# Mutating a minibinder against a VapC family toxin

The target was a type II toxin-antitoxin system VapC family toxin from a Chloroflexota bacterium.

Target sequence: MPIYYLDTSALLKYYIQEPGTDFMVELLESNAARDQFLTSTFALLELSSAIFRRFHVQTARDIQLRFDEDTGVRFNFWPLDMVVLSYAVASVRDFRLRTGDMVHLSSALTIVAINNNIGDSFMVSSDKELLNAAASTDLIALDPQAPDSLDLINQLRSSGQ

Starting binder: MSLEEQIRDKREHPEKYRERLKRSQLAALEYLKNFLRKNYPDPNEMPAPWDRAEELQEMLRAQ

Every structure and every verdict on binding here came from computation, and none was measured.

## Step 1: Pro49Ile

Pro49Ile was predicted to be neutral, and the starting design remained the parent. Proline and isoleucine both rested against target Met82, so the branched side chain found no new partner from the binder's second helix.

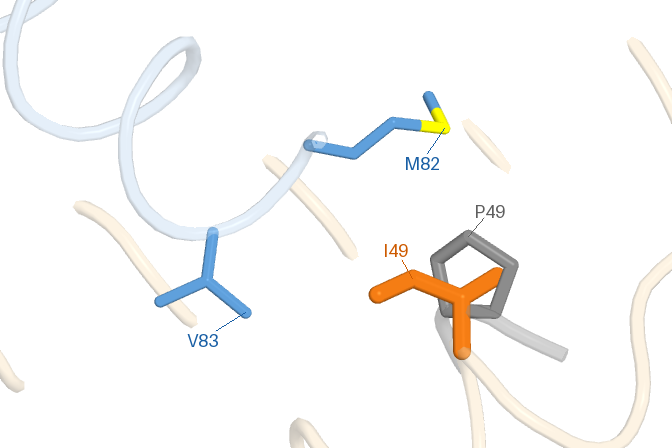
Pro49Ile near target Met82 and Val83, with the old side chain gray, the new one orange and target residues blue. Dashes in these pictures mark polar contacts in a single prediction; the text follows the consensus of the predictions, so the two can differ.

## Step 2: Leu3Val

Leu3Val was predicted to stabilize the complex, and this variant became the parent. Near the start of the first helix, leucine had touched target Leu142, Asp148 and Leu152, whereas valine kept only Leu152. Binder Ile7 traded Leu152 for target Asp120 and Phe122, while binder Arg18 and Met59 lost contacts. The shorter side chain may have let the helix settle differently, but the contacts did not clearly explain the gain.

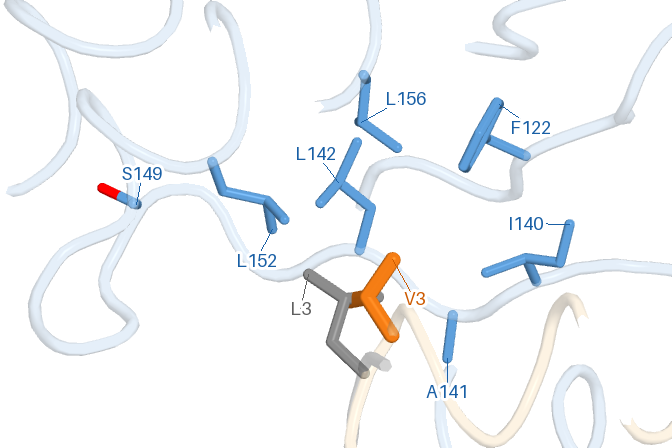
Leu3Val among target Ile140, Leu142 and Leu152.

## Step 3: Lys10Met, Leu21Val, Ala28Ile, Leu29Tyr

Together, Lys10Met, Leu21Val, Ala28Ile and Leu29Tyr were predicted to destabilize the complex severely and were discarded. The variant could not be placed reliably on the target. In the parent, Lys10 donated hydrogen bonds to the backbone of target Ala135, Thr137 and Leu139, which methionine's side chain cannot do. The other mutations reshaped the face meeting target Val83, Tyr87 and Leu109, so blame could not be assigned.

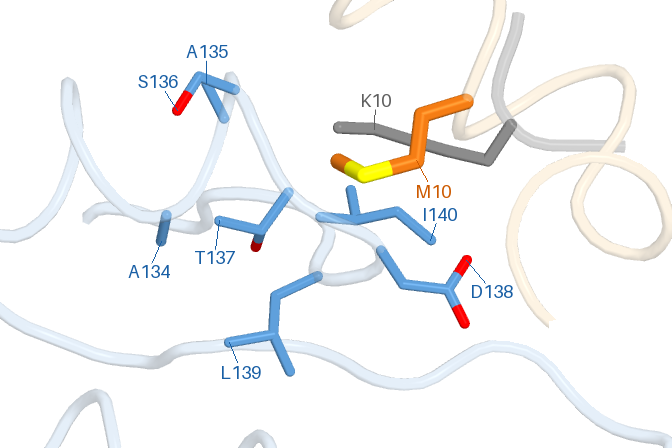
Lys10Met, laid onto the parent's pose, beside target Ala135, Thr137 and Leu139.

## Step 4: Val3Leu, Gln25Phe, Leu32Arg, Asp51Glu

Val3Leu, Gln25Phe, Leu32Arg and Asp51Glu were predicted to diminish binding sharply, so the parent stayed. No trustworthy binding arrangement emerged. Phenylalanine could not reproduce Gln25's hydrogen bond to target Thr110, and arginine introduced charge where Leu32 had covered target Met82 and Val83. Either might have hurt, as might undoing step 2; binder Asp51 had made no lasting contact.

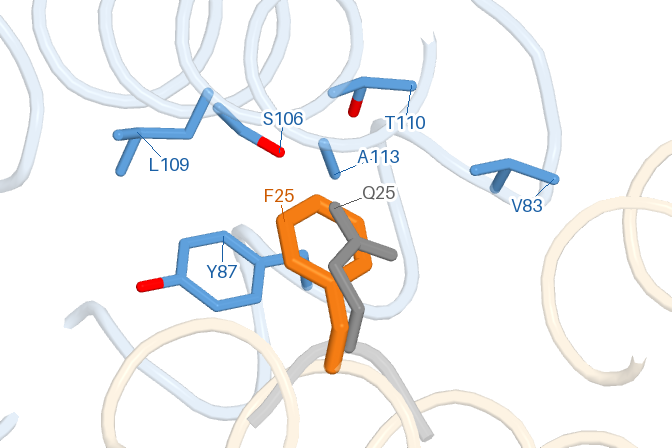
Gln25Phe near target Tyr87, Thr110 and Ala113.

## Step 5: Tyr17Phe

The predicted effect of Tyr17Phe was neutral, and it was not kept. Both rings lay along target Ser136, Thr137 and Asp138, where a helix runs into a loop. The tyrosine hydroxyl therefore seemed dispensable.

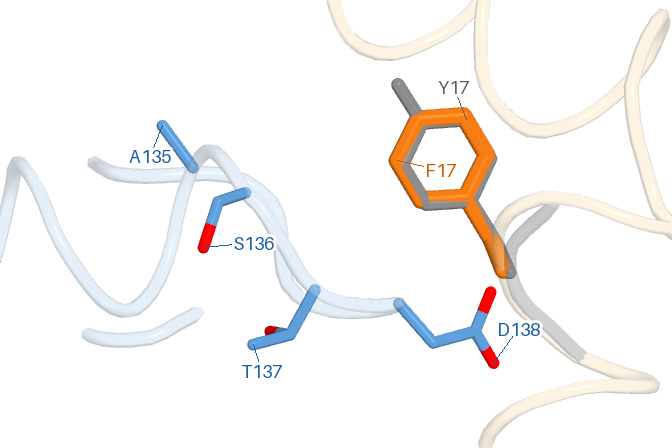
Tyr17Phe against target Ser136, Thr137 and Asp138.

## Step 6: Pro14Arg

Pro14Arg was predicted to boost binding and was carried forward. Proline had not engaged the target, but arginine reached Asp120 in a target loop and formed a salt bridge. Elsewhere, binder Met59 regained target Ile114, while binder Ile7 and Tyr17 lost contacts. The charge pairing plausibly helped, although removing a proline from the first helix may also have mattered.

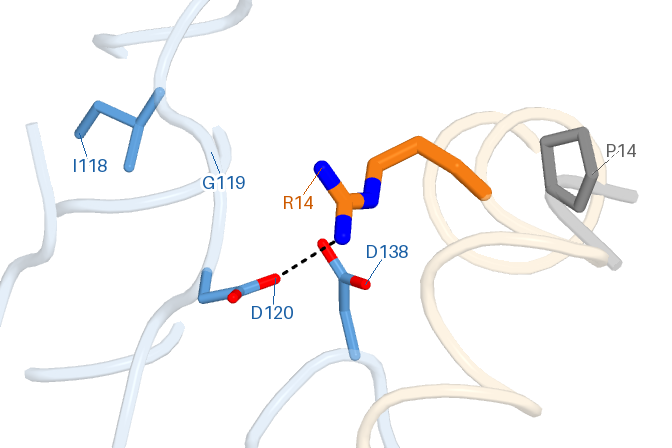
Pro14Arg near target Ile118 and Asp120.

## Step 7: Tyr17Trp, Gln25Met, Pro49Glu, Gln63Arg

The combination of Tyr17Trp, Gln25Met, Pro49Glu and Gln63Arg was predicted to be beneficial and became the parent. The broader Trp17 ring recovered contact with target Ser136. Met25 exchanged a hydrogen bond to target Thr110 for nonpolar contact, still touching Tyr87 and Ala113. Glu49 stayed against target Met82. At the binder's C-terminus, Arg63 kept a hydrogen bond to the backbone of target Ala113 and added another to that of Ile114. No mutation could be credited individually.

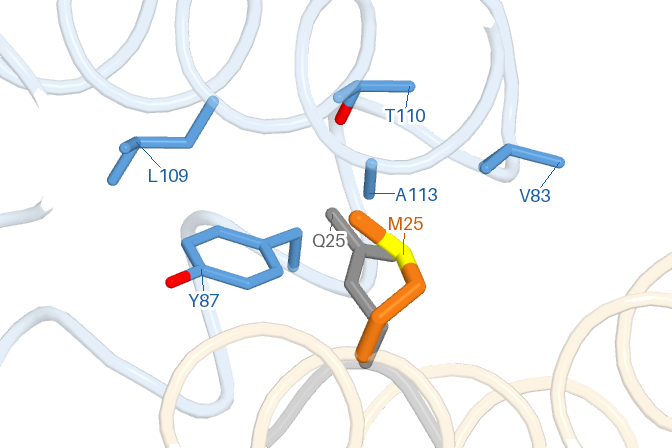
Gln25Met among target Tyr87, Thr110 and Ala113.

## Step 8: Arg18Gln

Arg18Gln was predicted to leave binding essentially unchanged, and the parent was retained. Arginine had hydrogen-bonded to the backbone of target Asn117, while the shorter glutamine only grazed that loop. Binder Arg14 also lost its salt bridge, and binder Leu21 gained target Asp138. Neither lost interaction appeared essential in this setting.

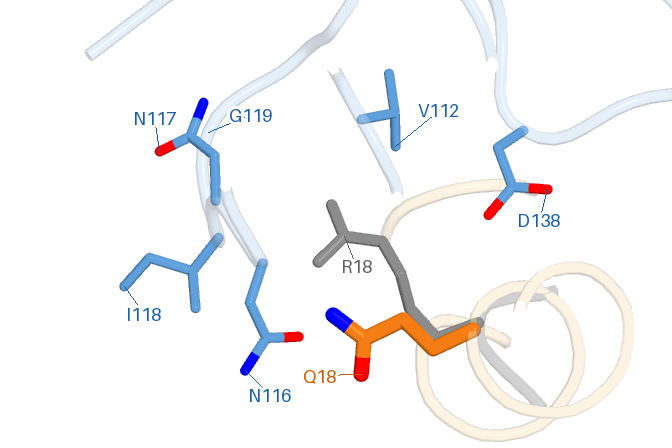
Arg18Gln near target Asn116, Asn117 and Asp138.

## Step 9: Met25Glu, Ala28Gly, Arg52Gln, Arg63Gly

Met25Glu, Ala28Gly, Arg52Gln and Arg63Gly were jointly predicted to be deleterious and were dropped. Glu25 hydrogen-bonded to target Thr110, and Gln52 settled against target Val83. However, Gly28 and binder Leu21 both lost close contact with target Tyr87, and Gly63 gave up arginine's hydrogen bonds. These losses, or the cost of placing a charge on a largely nonpolar patch, may have outweighed the additions.

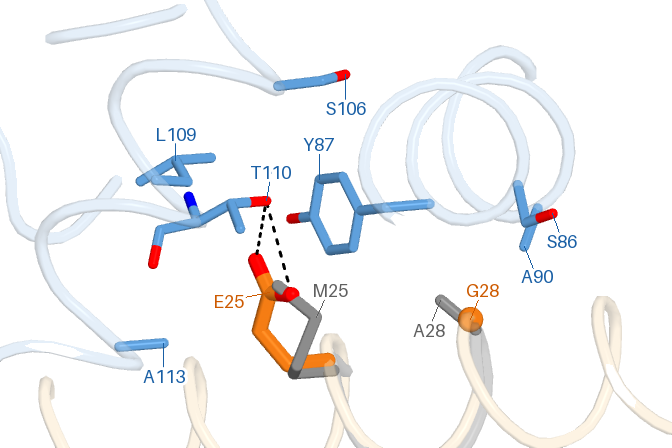
Met25Glu and Ala28Gly near target Tyr87, Thr110 and Ala113.

## Step 10: Leu32Phe

With Leu32Phe, binding was predicted to diminish, so leucine stayed. It had nestled against Met82 and Val83 on a target helix. Phenylalanine touched Met82 and Ser86 instead, and binder Glu49 lost Met82. The flat ring apparently fitted this hydrophobic spot less well than the branched chain.

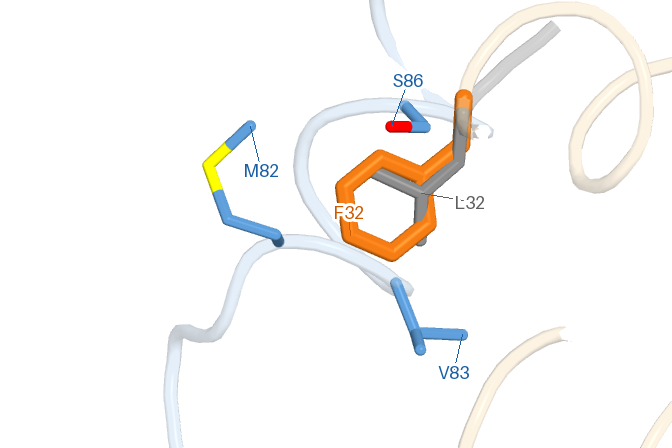
Leu32Phe beside target Met82, Val83 and Ser86.

## Step 11: Lys10Phe, Arg18Asn, Ser24Ile, Glu49Phe

Lys10Phe, Arg18Asn, Ser24Ile and Glu49Phe were predicted to be strongly deleterious, and none was adopted. Modelling gave no dependable complex. As in step 3, the binder had lost the amine that bonded to the backbone of target Ala135 and Thr137, making position 10 a suspect. Added bulk against target Tyr87 at position 24, or either remaining mutation, could also have contributed.

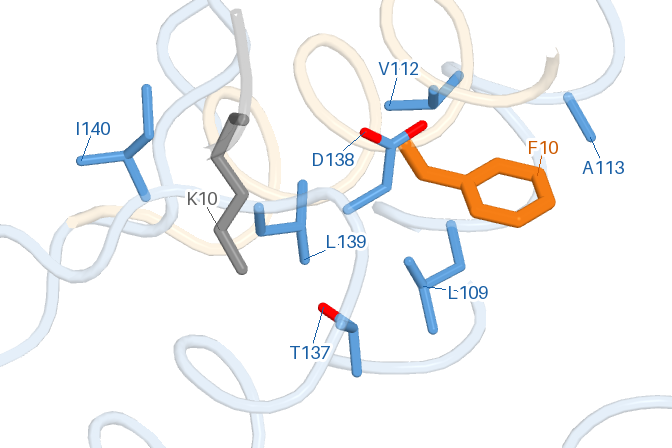
Lys10Phe, laid onto the parent's pose, near target Thr137, Asp138 and Ile140.

## Step 12: Ile7Val

Ile7Val was predicted to be neutral and did not replace the parent. Valine preserved the contact with Ile140 on a target strand, suggesting that isoleucine's extra carbon added little.

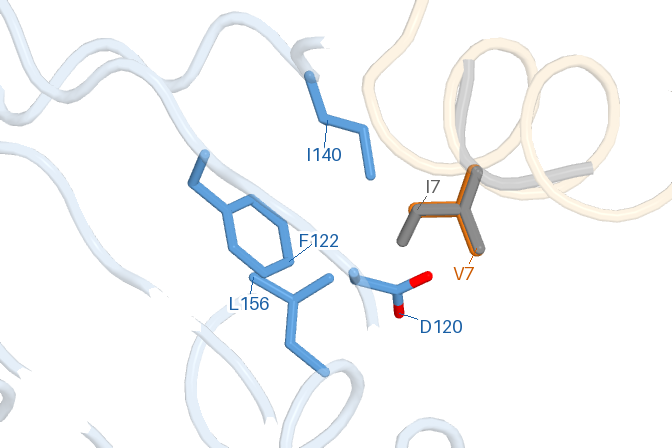
Ile7Val near target Phe122 and Ile140.

## Step 13: Leu60Tyr

Leu60Tyr was predicted to destabilize the complex and was set aside. Leucine, in the second helix, had merely brushed target Ala113; tyrosine pressed against it and hydrogen-bonded to its backbone. Meanwhile, binder Leu29 lost target Val83, and binder Arg14 lost its salt bridge. Accommodating the ring may have shifted the binder, so a richer local contact did not guarantee a better interface.

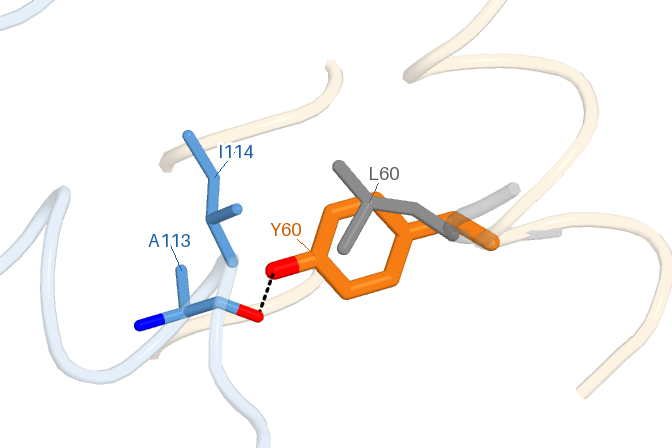
Leu60Tyr beside target Ala113 and Ile114.

## Step 14: Arg11Gln, Arg18Gln, Arg20Glu, Arg63Gly

The set Arg11Gln, Arg18Gln, Arg20Glu and Arg63Gly was predicted to diminish binding, leaving the parent in place. Gln11 made a hydrogen bond to target Asp120 in place of a salt bridge, Gln18 lost the bond to target Asn117, and Glu20 and Gly63 had no stable partners. Arg18Gln alone had been neutral, which pointed toward the others. Removing so much positive charge may have weakened attraction to target Asp120 and Asp138.

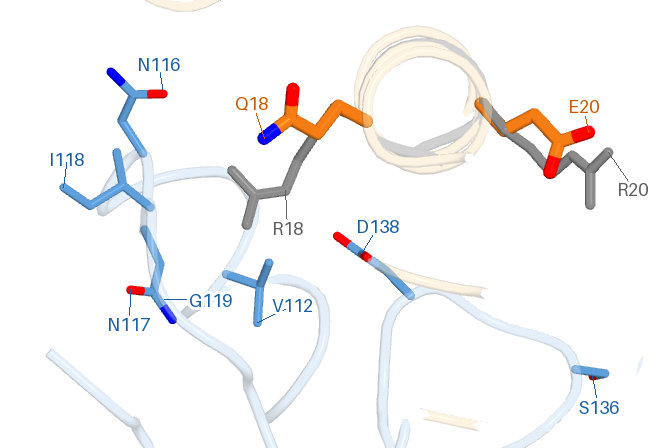
Arg18Gln and Arg20Glu near target Asn117, Ser136 and Asp138.

## Step 15: Arg14Tyr, Leu21Ile, Leu29Ile, Arg63Lys

Arg14Tyr, Leu21Ile, Leu29Ile and Arg63Lys were predicted to be deleterious as a group and were not carried forward. Tyr14 replaced the salt bridge with contacts to target Asn116 and Ile118. Ile21 lost target Tyr87 and Val112, Ile29 let go of target Val83, and Lys63 lost the bond to target Ile114. Isoleucine branches closer to the backbone than leucine, which may have limited its reach, although neither substitution was tested alone.

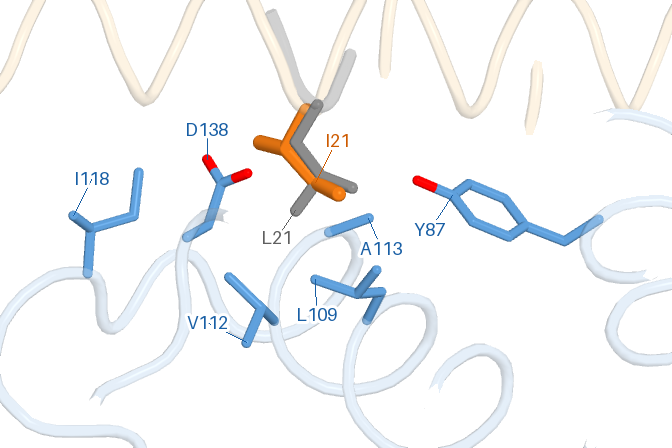
Leu21Ile among target Tyr87, Leu109, Val112 and Ala113.

## Step 16: Glu4Met

No appreciable change in binding was predicted for Glu4Met, and the parent stood. Glutamate had skimmed target Gln155, and methionine made similarly glancing contact around Leu152 and Leu156. Binder Ile7 picked up target Phe122, but position 4 seemed too peripheral to matter much.

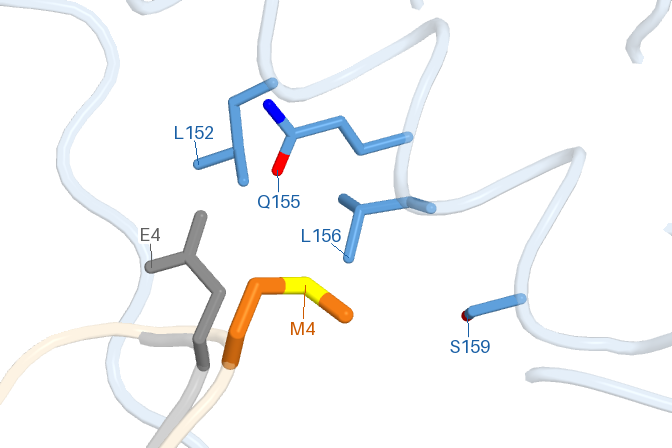
Glu4Met near target Leu152, Gln155 and Leu156.

## Step 17: Leu21Tyr

Leu21Tyr was predicted to destabilize the complex greatly and was discarded. Leucine had sat among target Tyr87, Leu109, Val112 and Ala113. Tyrosine gained a hydrogen bond to target Thr110 but lost Val112. Farther along the helix, binder Met25 lost target Ala113, and binder Tyr31 lost target Ser86 and Val89. The ring was probably too large and pried the neighboring surfaces apart.

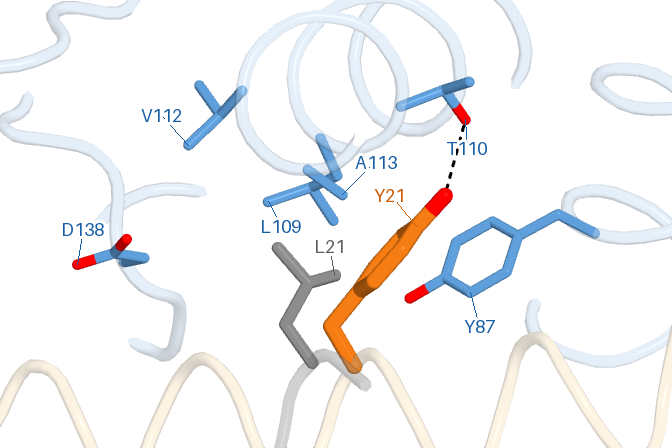
Leu21Tyr among target Tyr87, Leu109, Thr110 and Ala113.

## Step 18: Glu4Met, Lys10Arg, Arg14Met, Arg20Gly

Taken together, Glu4Met, Lys10Arg, Arg14Met and Arg20Gly were predicted to be neutral, so the parent was kept. Arg10 maintained lysine's backbone hydrogen bonds and added another to target Leu139. Met4 touched target Leu152, Met14 gave up the bonds to target Ile118 and Asp120, and Gly20 made no lasting contact. Gains and losses may have cancelled, but arginine appeared tolerated at position 10.

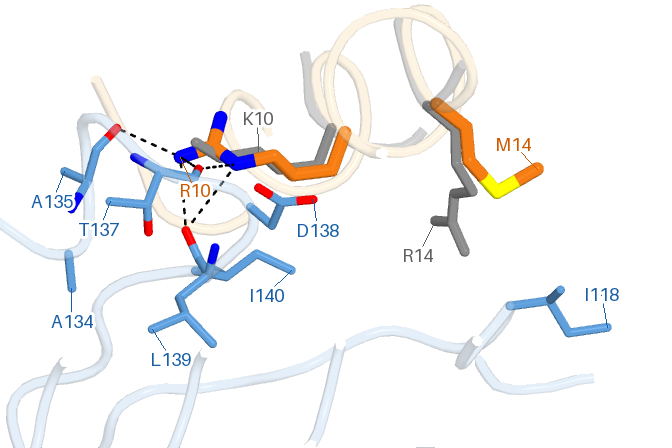
Lys10Arg and Arg14Met near target Ile118, Ala135, Thr137 and Leu139.

## The resulting design

The best design came from step 7 and was predicted to bind far better than the start, with a confidently modelled interface. It carried Leu3Val, Pro14Arg, Tyr17Trp, Gln25Met, Pro49Glu and Gln63Arg.

Final binder: MSVEEQIRDKREHREKWRERLKRSMLAALEYLKNFLRKNYPDPNEMPAEWDRAEELQEMLRAR

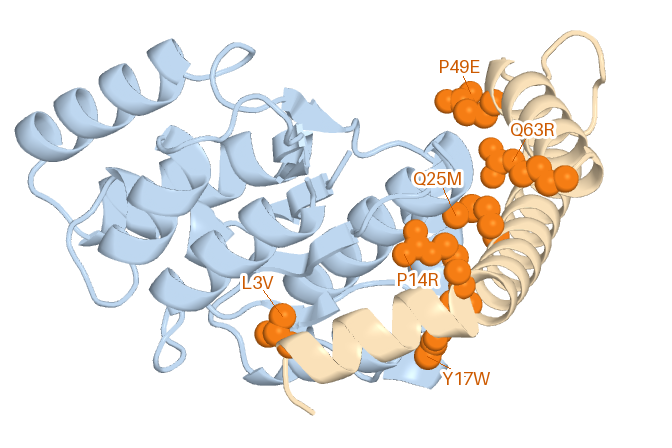
The final complex, with the target pale blue, the binder pale orange and side chains that differ from the start as orange spheres.

## What this target wants from a binder

The predictions favored a first helix with closely fitting nonpolar side chains against the target's helices: Leu21 among target Tyr87, Leu109, Val112 and Ala113, and Leu32 against target Met82 and Val83. Binder Met25, Ala28 and Leu29 filled out this face, though they were varied only in groups.

Along the target's loops, the predictions favored positively charged hydrogen-bond donors: lysine or arginine at binder position 10 for the backbone of target Ala135 and Thr137, and arginines at 11 and 14 near target Asp120. Binder Arg63 similarly engaged the backbone of target Ala113 and Ile114. Only Arg14 showed a predicted benefit alone, and its salt bridge was not indispensable.

Valine was preferred to leucine at binder position 3, and aromatic rings suited position 17, while positions 4, 7, 18 and 49 tolerated the single changes tried. The predictions argued against aromatic replacements at 21, 32 and 60, even where these added a hydrogen bond, and more tentatively against a nonpolar residue at 10 or glycine at 63.